# Reading a binder interface on a prefoldin subunit

How does a small protein hold on to a surface that combines an exposed strand edge, greasy side chains and helices studded with charge? Every polar group it covers must give up water and find a new partner. This is the problem posed by our target, a putative prefoldin subunit from Eimeriorina.

The target sequence, possibly one domain of the protein: MSQEQLTEAMREFDRLIGRMEENLQMRNKLMTQQNENEGVAKELSQLEEDSVLYKVVGPVLVRQNRGDATATVNKRLDYIRGELQRCDKLDSDMKAQLKEATQRIETLQKKMLDREKQRSGRI

Our starting minibinder, 65 residues long: MRVPPGDKFADAEDALVILAPSGRVTFYWFQRRGDDIRARAVEFDLRDADEAPPGAQPLLRALAQ

The two are predicted to dock like this:
Amino acid sequence: MSQEQLTEAMREFDRLIGRMEENLQMRNKLMTQQNENEGVAKELSQLEEDSVLYKVVGPVLVRQNRGDATATVNKRLDYIRGELQRCDKLDSDMKAQLKEATQRIETLQKKMLDREKQRSGRI
Amino acid sequence: MRVPPGDKFADAEDALVILAPSGRVTFYWFQRRGDDIRARAVEFDLRDADEAPPGAQPLLRALAQ
């Protein structure tokens, strides 16, 4: 009974740790994507007046104005930044759950230790 | 421009080419595989098409004309 409860609590703790690690890996990927796309936005903001832009459409290059190119990159950045905010909220929520899971394990461990002392102290 | 099979550009969902008045070319391509939105770049001189990604070389030669 108590051992089964402790085992279940430890499995839940491990599951939560795994989810937190997955979220951290996702956040690191998003940070890389943010840095790369911010580099493109910076290049576009520093373009020489006479620079010519093209977008690739299937097998063809199509002239593209600077405003449309900038808008496209900024839309990608907005998406990435929103995903980063989602990762940060999820991390905060999981940290709260981890605290609760730790307290449950400590409570169950104390109950098992106290039960063992009572058994050992009784002759 | 045609992107050959197996080239990094074959996986690109979008690409941006910037041609400076100096003749310098910056080629950005954006990959969207699953949830990834990568932006990768290579810079080269329009006169040196051998530095370009293979799929872009015919286009660069045409632009240099």

All the structures and changes in binding that we discuss are computed, and none is measured.

At the start, the binder's first strand pairs backbone to backbone with target Val52, Tyr54 and Val56. Its second and third strands lie against the target's helices, while its own helix meets target Tyr54 and Leu61. Each trial mutates the best design so far, which we call the reference, and is compared with it.

## Trial 1: Ala41 to Arg

We begin on the binder's third strand, where Ala41 has no lasting contact with the target. With arginine here, the design is predicted to bind far better. Arg41 forms a salt bridge with target Glu43, probably because its long, positive side chain spans a gap that alanine cannot. This becomes the reference.

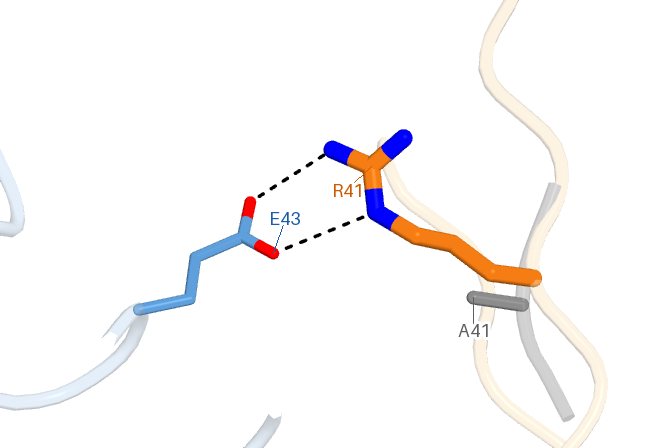
Ala41 to Arg beside target Glu43, with the old side chain gray, the new one orange and target residues blue. In every panel, a dashed line is a polar contact in that particular model; the description keeps to bonds found in a majority of the models.

## Trial 2: Arg38 to Tyr

On the same strand, Arg38 rests against target Thr32 and Glu36 and makes a salt bridge with the latter. The tyrosine variant is predicted to bind worse. Its ring settles on target Gln33, and binder Asp35 loses its bridge to target Lys29. The missing charge pairs are the likely cost.

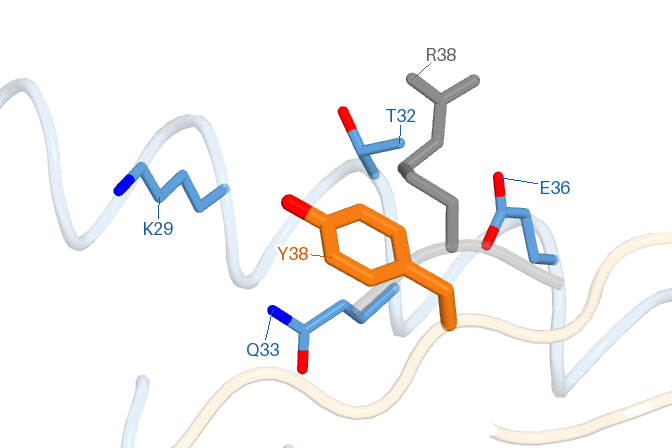
Arg38 to Tyr, with target Lys29, Thr32, Gln33 and Glu36.

## Trial 3: Tyr28 to His

Tyr28, on the binder's second strand, touches target Val40 and Glu43 and hydrogen-bonds to that glutamate. Histidine leaves predicted binding about the same. It preserves the Val40 contact and the hydrogen bond, so a smaller polar ring seems sufficient. The reference keeps tyrosine.

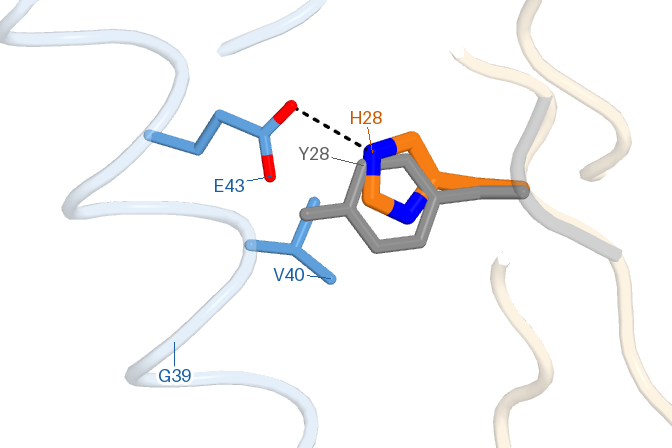
Tyr28 to His, with target Gly39, Val40 and Glu43.

## Trial 4: Asp35 to Glu

From a binder loop, Asp35 leans on target Met26 and pairs with target Lys29. Lengthen it by one carbon, and the design is predicted to bind worse. Glu35 only grazes target Met26 and Gln33, and the salt bridge is gone. Since the charge is unchanged, geometry is probably responsible.

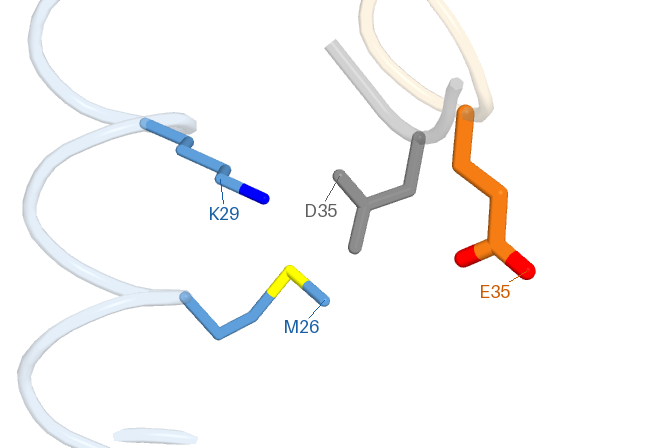
Asp35 to Glu, with target Met26 and Lys29.

## Trial 5: Arg41 to Asn

We return to binder Arg41, the partner of target Glu43. With asparagine, the design is predicted to bind far worse. This short, neutral side chain finds no stable contact, which supports the idea that the position needs reach and positive charge.

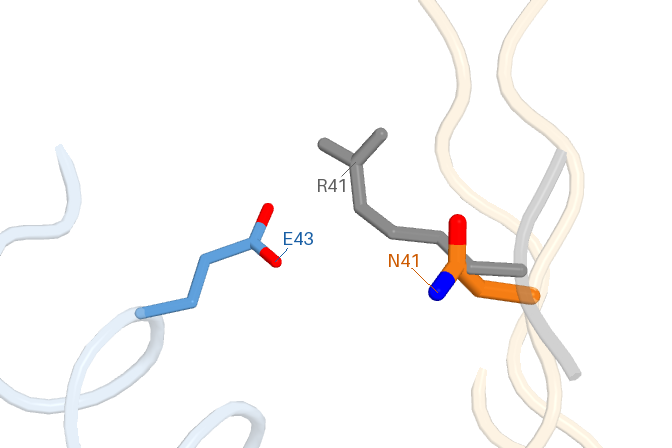
Arg41 to Asn, with target Glu43.

## Trial 6: Leu16 to Ile and Arg38 to Glu

Leu16, on the binder's first strand, nestles against target Leu44 and Leu53, while Arg38 bridges to target Glu36. The double mutant is predicted to bind far worse. Ile16 makes only glancing contacts, and Glu38 just brushes target Gln33. Branching near the backbone may spoil the fit at 16, and an acid at 38 may be repelled by Glu36, but we cannot separate the two effects.

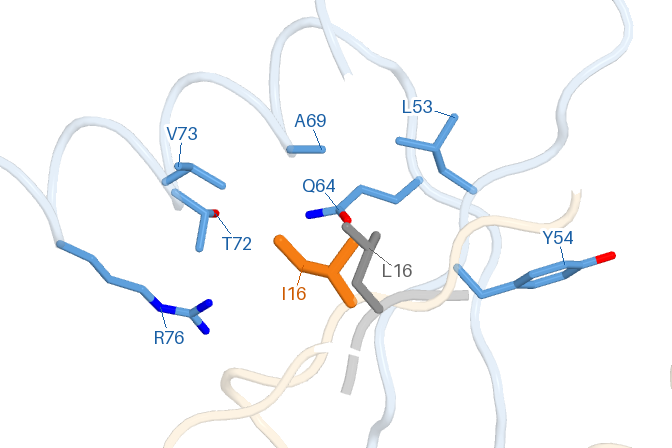
Leu16 to Ile, with target Leu53, Tyr54, Gln64, Ala69, Val73 and Arg76.

## Trial 7: Ile18 to Val

Further along the first strand, Ile18 sits against target Leu47 and Leu53. Trimmed to valine, the binder is predicted to bind worse. Val18 touches the same pair but may fill the space less snugly. Distant contacts with target Lys29 also disappear, so the cause need not be local.

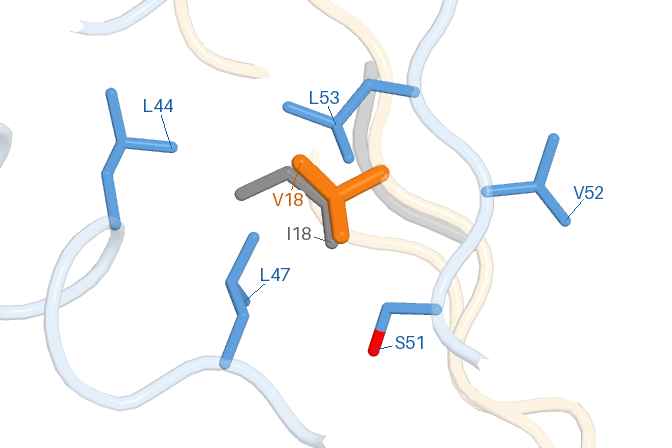
Ile18 to Val, with target Leu44, Leu47 and Leu53.

## Trial 8: Leu16 to Phe

Now binder Leu16, the neighbor of target Leu44 and Leu53, changes alone. The phenylalanine variant is predicted to bind about as well as the reference. Its ring meets target Val40 instead, apparently trading one hydrophobic contact for another. We keep leucine.

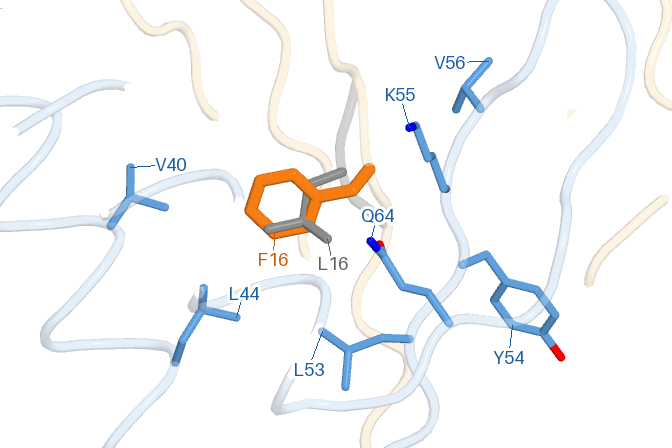
Leu16 to Phe, with target Val40, Leu44 and Leu53.

## Trial 9: Arg38 to His

Here histidine replaces the binder arginine that lies across target Thr32 and pairs with target Glu36. The result is predicted to bind far worse. His38 still touches Glu36 and hydrogen-bonds to it, but a mostly neutral ring is probably a poor substitute for a full charge. The contacts do not explain why it fares worse than tyrosine.

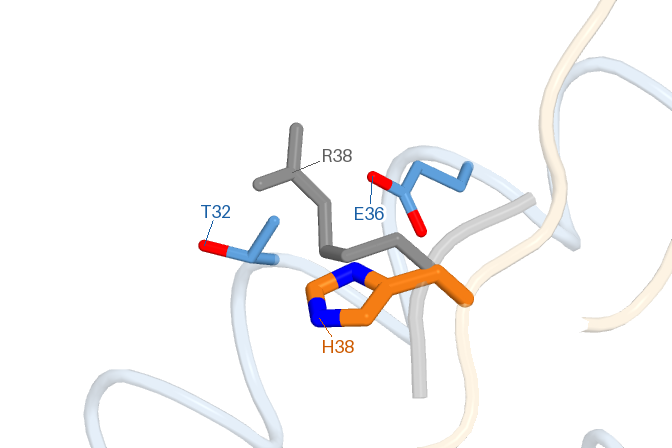
Arg38 to His, with target Thr32 and Glu36.

## Trial 10: Pro21 to Lys and Arg41 to Lys

Pro21, in a binder loop, contacts target Glu48 and Asp50, and Arg41 bridges to target Glu43. With lysine at both positions, the design is predicted to bind worse. Lys21 retains only the Asp50 contact, while Lys41 keeps the salt bridge. Either a looser loop or the loss of arginine's broad charged tip could be responsible.

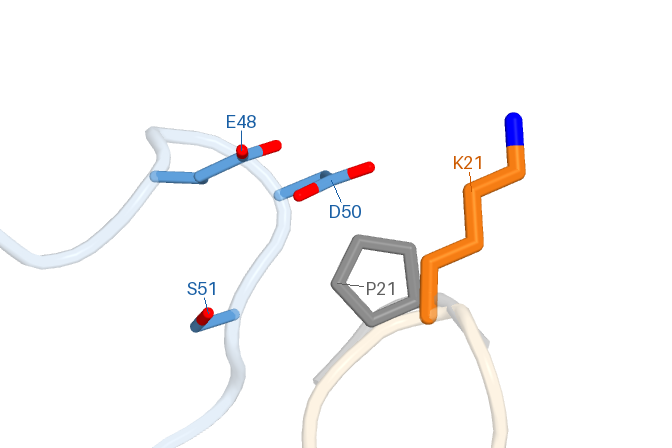
Pro21 to Lys, with target Glu48, Asp50 and Ser51.

## Trial 11: Thr26 to Gln

On the binder's second strand, Thr26 skims target Glu43. Glutamine gives a design predicted to bind worse. Its own contact remains faint, but binder Tyr28 and Arg41 both lose their polar bonds to that glutamate. The longer side chain may be disturbing its neighbors.

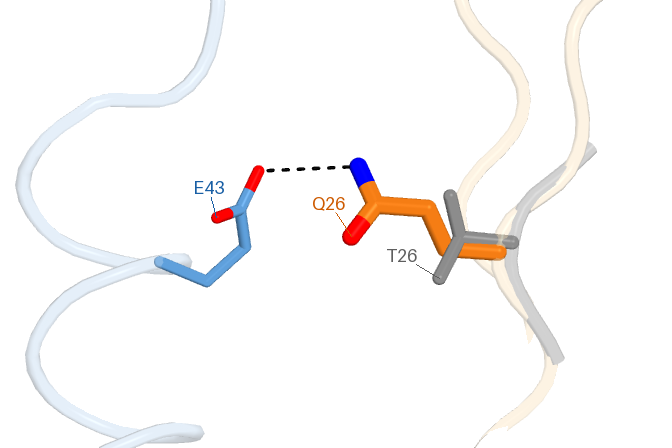
Thr26 to Gln, with target Glu43.

## Trial 12: Leu63 to Glu

Over on the binder's helix, Leu63 covers target Tyr54 and Leu61. The glutamate version is predicted to bind worse. Glu63 makes no persistent contact, presumably because a carboxylate prefers water to this hydrophobic patch.

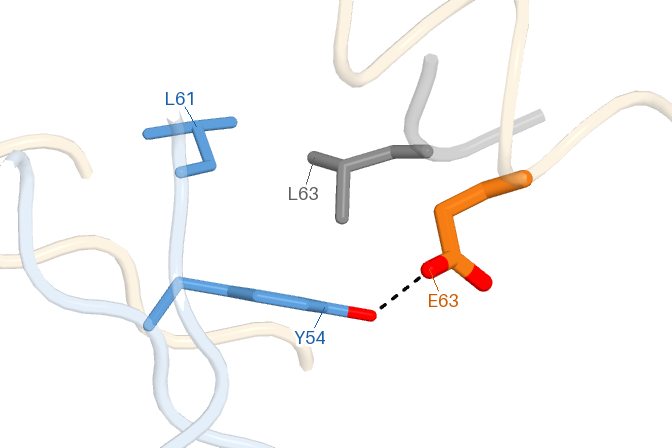
Leu63 to Glu, with target Tyr54 and Leu61.

## Trial 13: Glu13 to Leu and Ile18 to Tyr

Both mutations fall on the first strand, where Glu13 has no regular partner on the target and Ile18 meets target Leu47 and Leu53. This variant is predicted to bind far worse. It cannot be placed reliably on the target, so we have no new contacts to read. Tyrosine may be too bulky beside the paired strands, though Leu13 could also contribute.

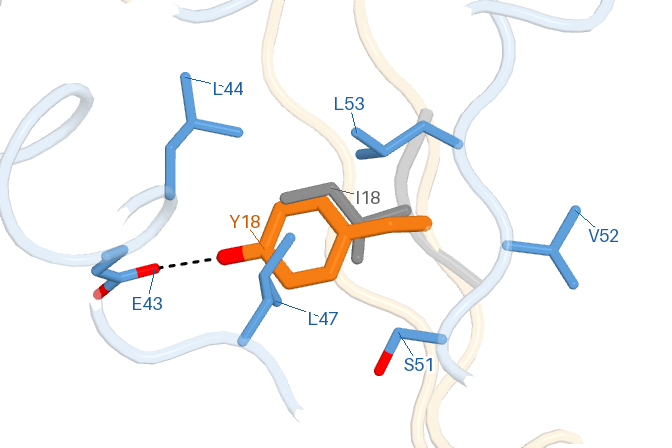
Ile18 to Tyr, with target Glu43, Leu44, Leu47 and Leu53.

## Trial 14: Phe30 to Trp

Phe30, on the binder's second strand, lies against target Arg76. With tryptophan, the design is predicted to bind better. Trp30 keeps that contact, reaches target Val40 and Val73, and hydrogen-bonds to target Asn37. The indole seems to suit this spot by offering both a wider nonpolar face and an NH donor. Trp30 joins Arg41 in the reference.

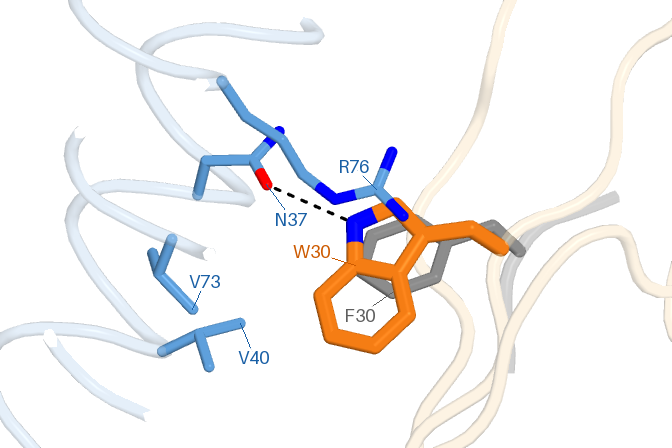
Phe30 to Trp, with target Asn37, Val40, Val73 and Arg76.

## Trial 15: Leu19 to Tyr and Arg41 to Leu

Binder Leu19 shares a backbone hydrogen bond with target Val52, and Arg41 pairs with target Glu43. Mutated at both sites, the design is predicted to bind far worse, and no trustworthy arrangement of the complex emerges. Leucine cannot form the salt bridge, a plausible cause given the asparagine result, but the effect of Tyr19 is not isolated.

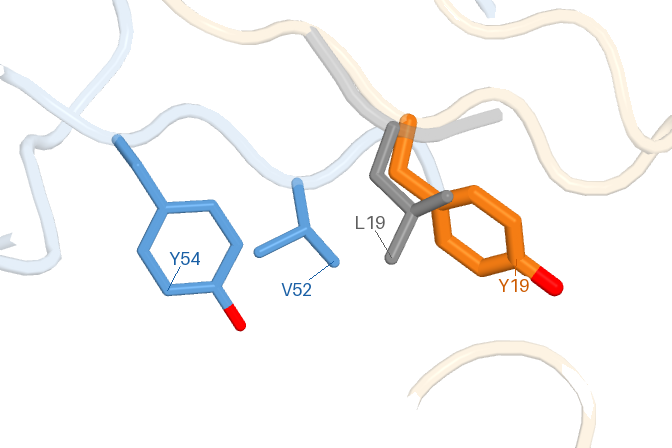
Leu19 to Tyr, with target Val52 and Tyr54.

## Trial 16: Arg38 to Asn

What about a small amide in place of binder Arg38, against target Thr32 and Glu36? This design is predicted to bind worse. Asn38 hydrogen-bonds to Glu36 but gives up the salt bridge and the Thr32 contact. As with histidine, a hydrogen bond alone appears insufficient.

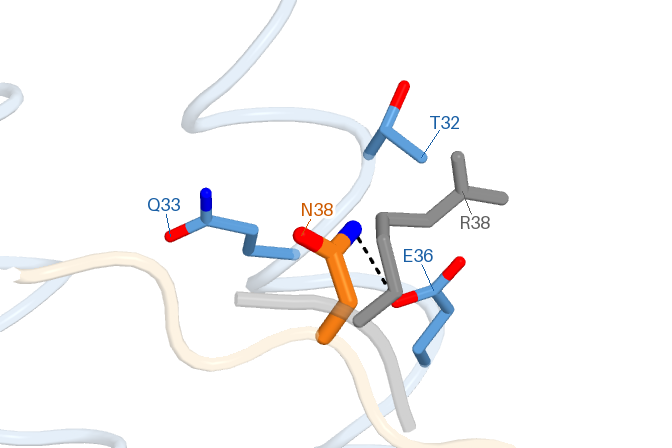
Arg38 to Asn, with target Thr32, Gln33 and Glu36.

## Trial 17: Ala56 to Tyr and Leu59 to Ile

In the binder's helix, Ala56 has no sustained target contact, while Leu59 touches target Val56, Val60 and Leu61. Together, the mutations yield a design predicted to bind better. Tyr56 still finds no steady partner, and Ile59 keeps only Leu61. The new contacts arise at the binder's N terminus, where Met1 and Val3 form backbone hydrogen bonds with target Leu61 and Pro59, respectively. Perhaps the altered helix helps that tail settle, but neither mutation can take the credit alone. Both enter the reference.

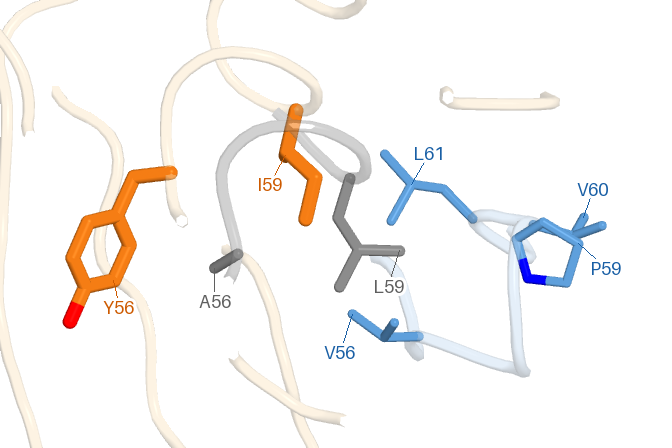
Ala56 to Tyr and Leu59 to Ile, with target Val56, Pro59, Val60 and Leu61.

## Trial 18: Arg2 to Ala and Arg38 to Asp

In the binder's tail, Arg2 lightly touches target Pro59 and Val60, while Arg38 holds its bridge to target Glu36. The double mutant is predicted to bind worse. Ala2 grazes Pro59, and Asp38 puts a negative charge near Glu36. Repulsion is a reasonable explanation, although losing Arg2 may matter too.

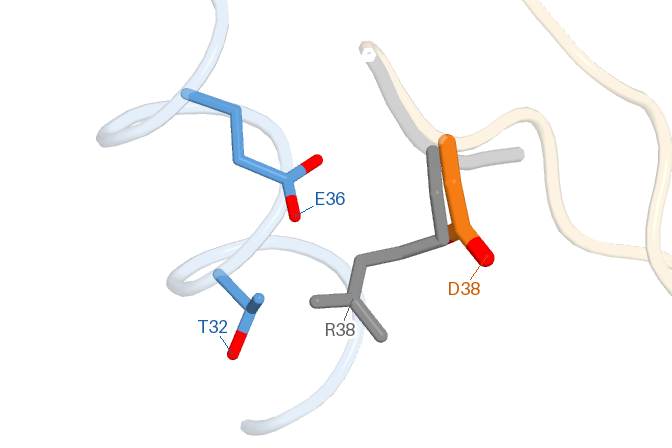
Arg38 to Asp, with target Thr32 and Glu36.

## The mutations carried forward

The best design overall is that of trial 17, combining Phe30 to Trp, Ala41 to Arg, Ala56 to Tyr and Leu59 to Ile. It is predicted to bind far better than the start, and its interface is modelled with confidence.

Its sequence: MRVPPGDKFADAEDALVILAPSGRVTFYWWQRRGDDIRARRVEFDLRDADEAPPGYQPILRALAQ

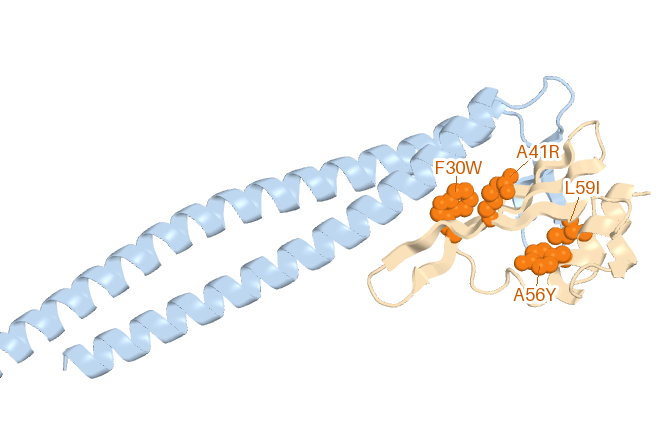
The whole final complex, with the target pale blue, the binder pale orange and the side chains that differ from the start as orange spheres.

## What this target wants

The predictions favor long, positive side chains facing the target's helical glutamates: binder Arg41 for target Glu43, and binder Arg38 for target Glu36. Nearby, they prefer aspartate to glutamate at binder position 35, opposite target Lys29. On the second strand, they favor tryptophan at 30, accept tyrosine or histidine at 28, and prefer threonine to glutamine at 26.

Backbone pairing through binder residues 15, 17 and 19 anchors the modelled interface, joined in the best design by residues 1 and 3. Around it, the predictions favor hydrophobic side chains: leucine or phenylalanine at 16, isoleucine at 18 and leucine at 63, with Tyr56 and Ile59 supported only as a pair.

They argue against neutral or acidic replacements for Arg38, neutral ones for Arg41, shrinking Ile18, and placing an acid against the patch formed by target Tyr54 and Leu61.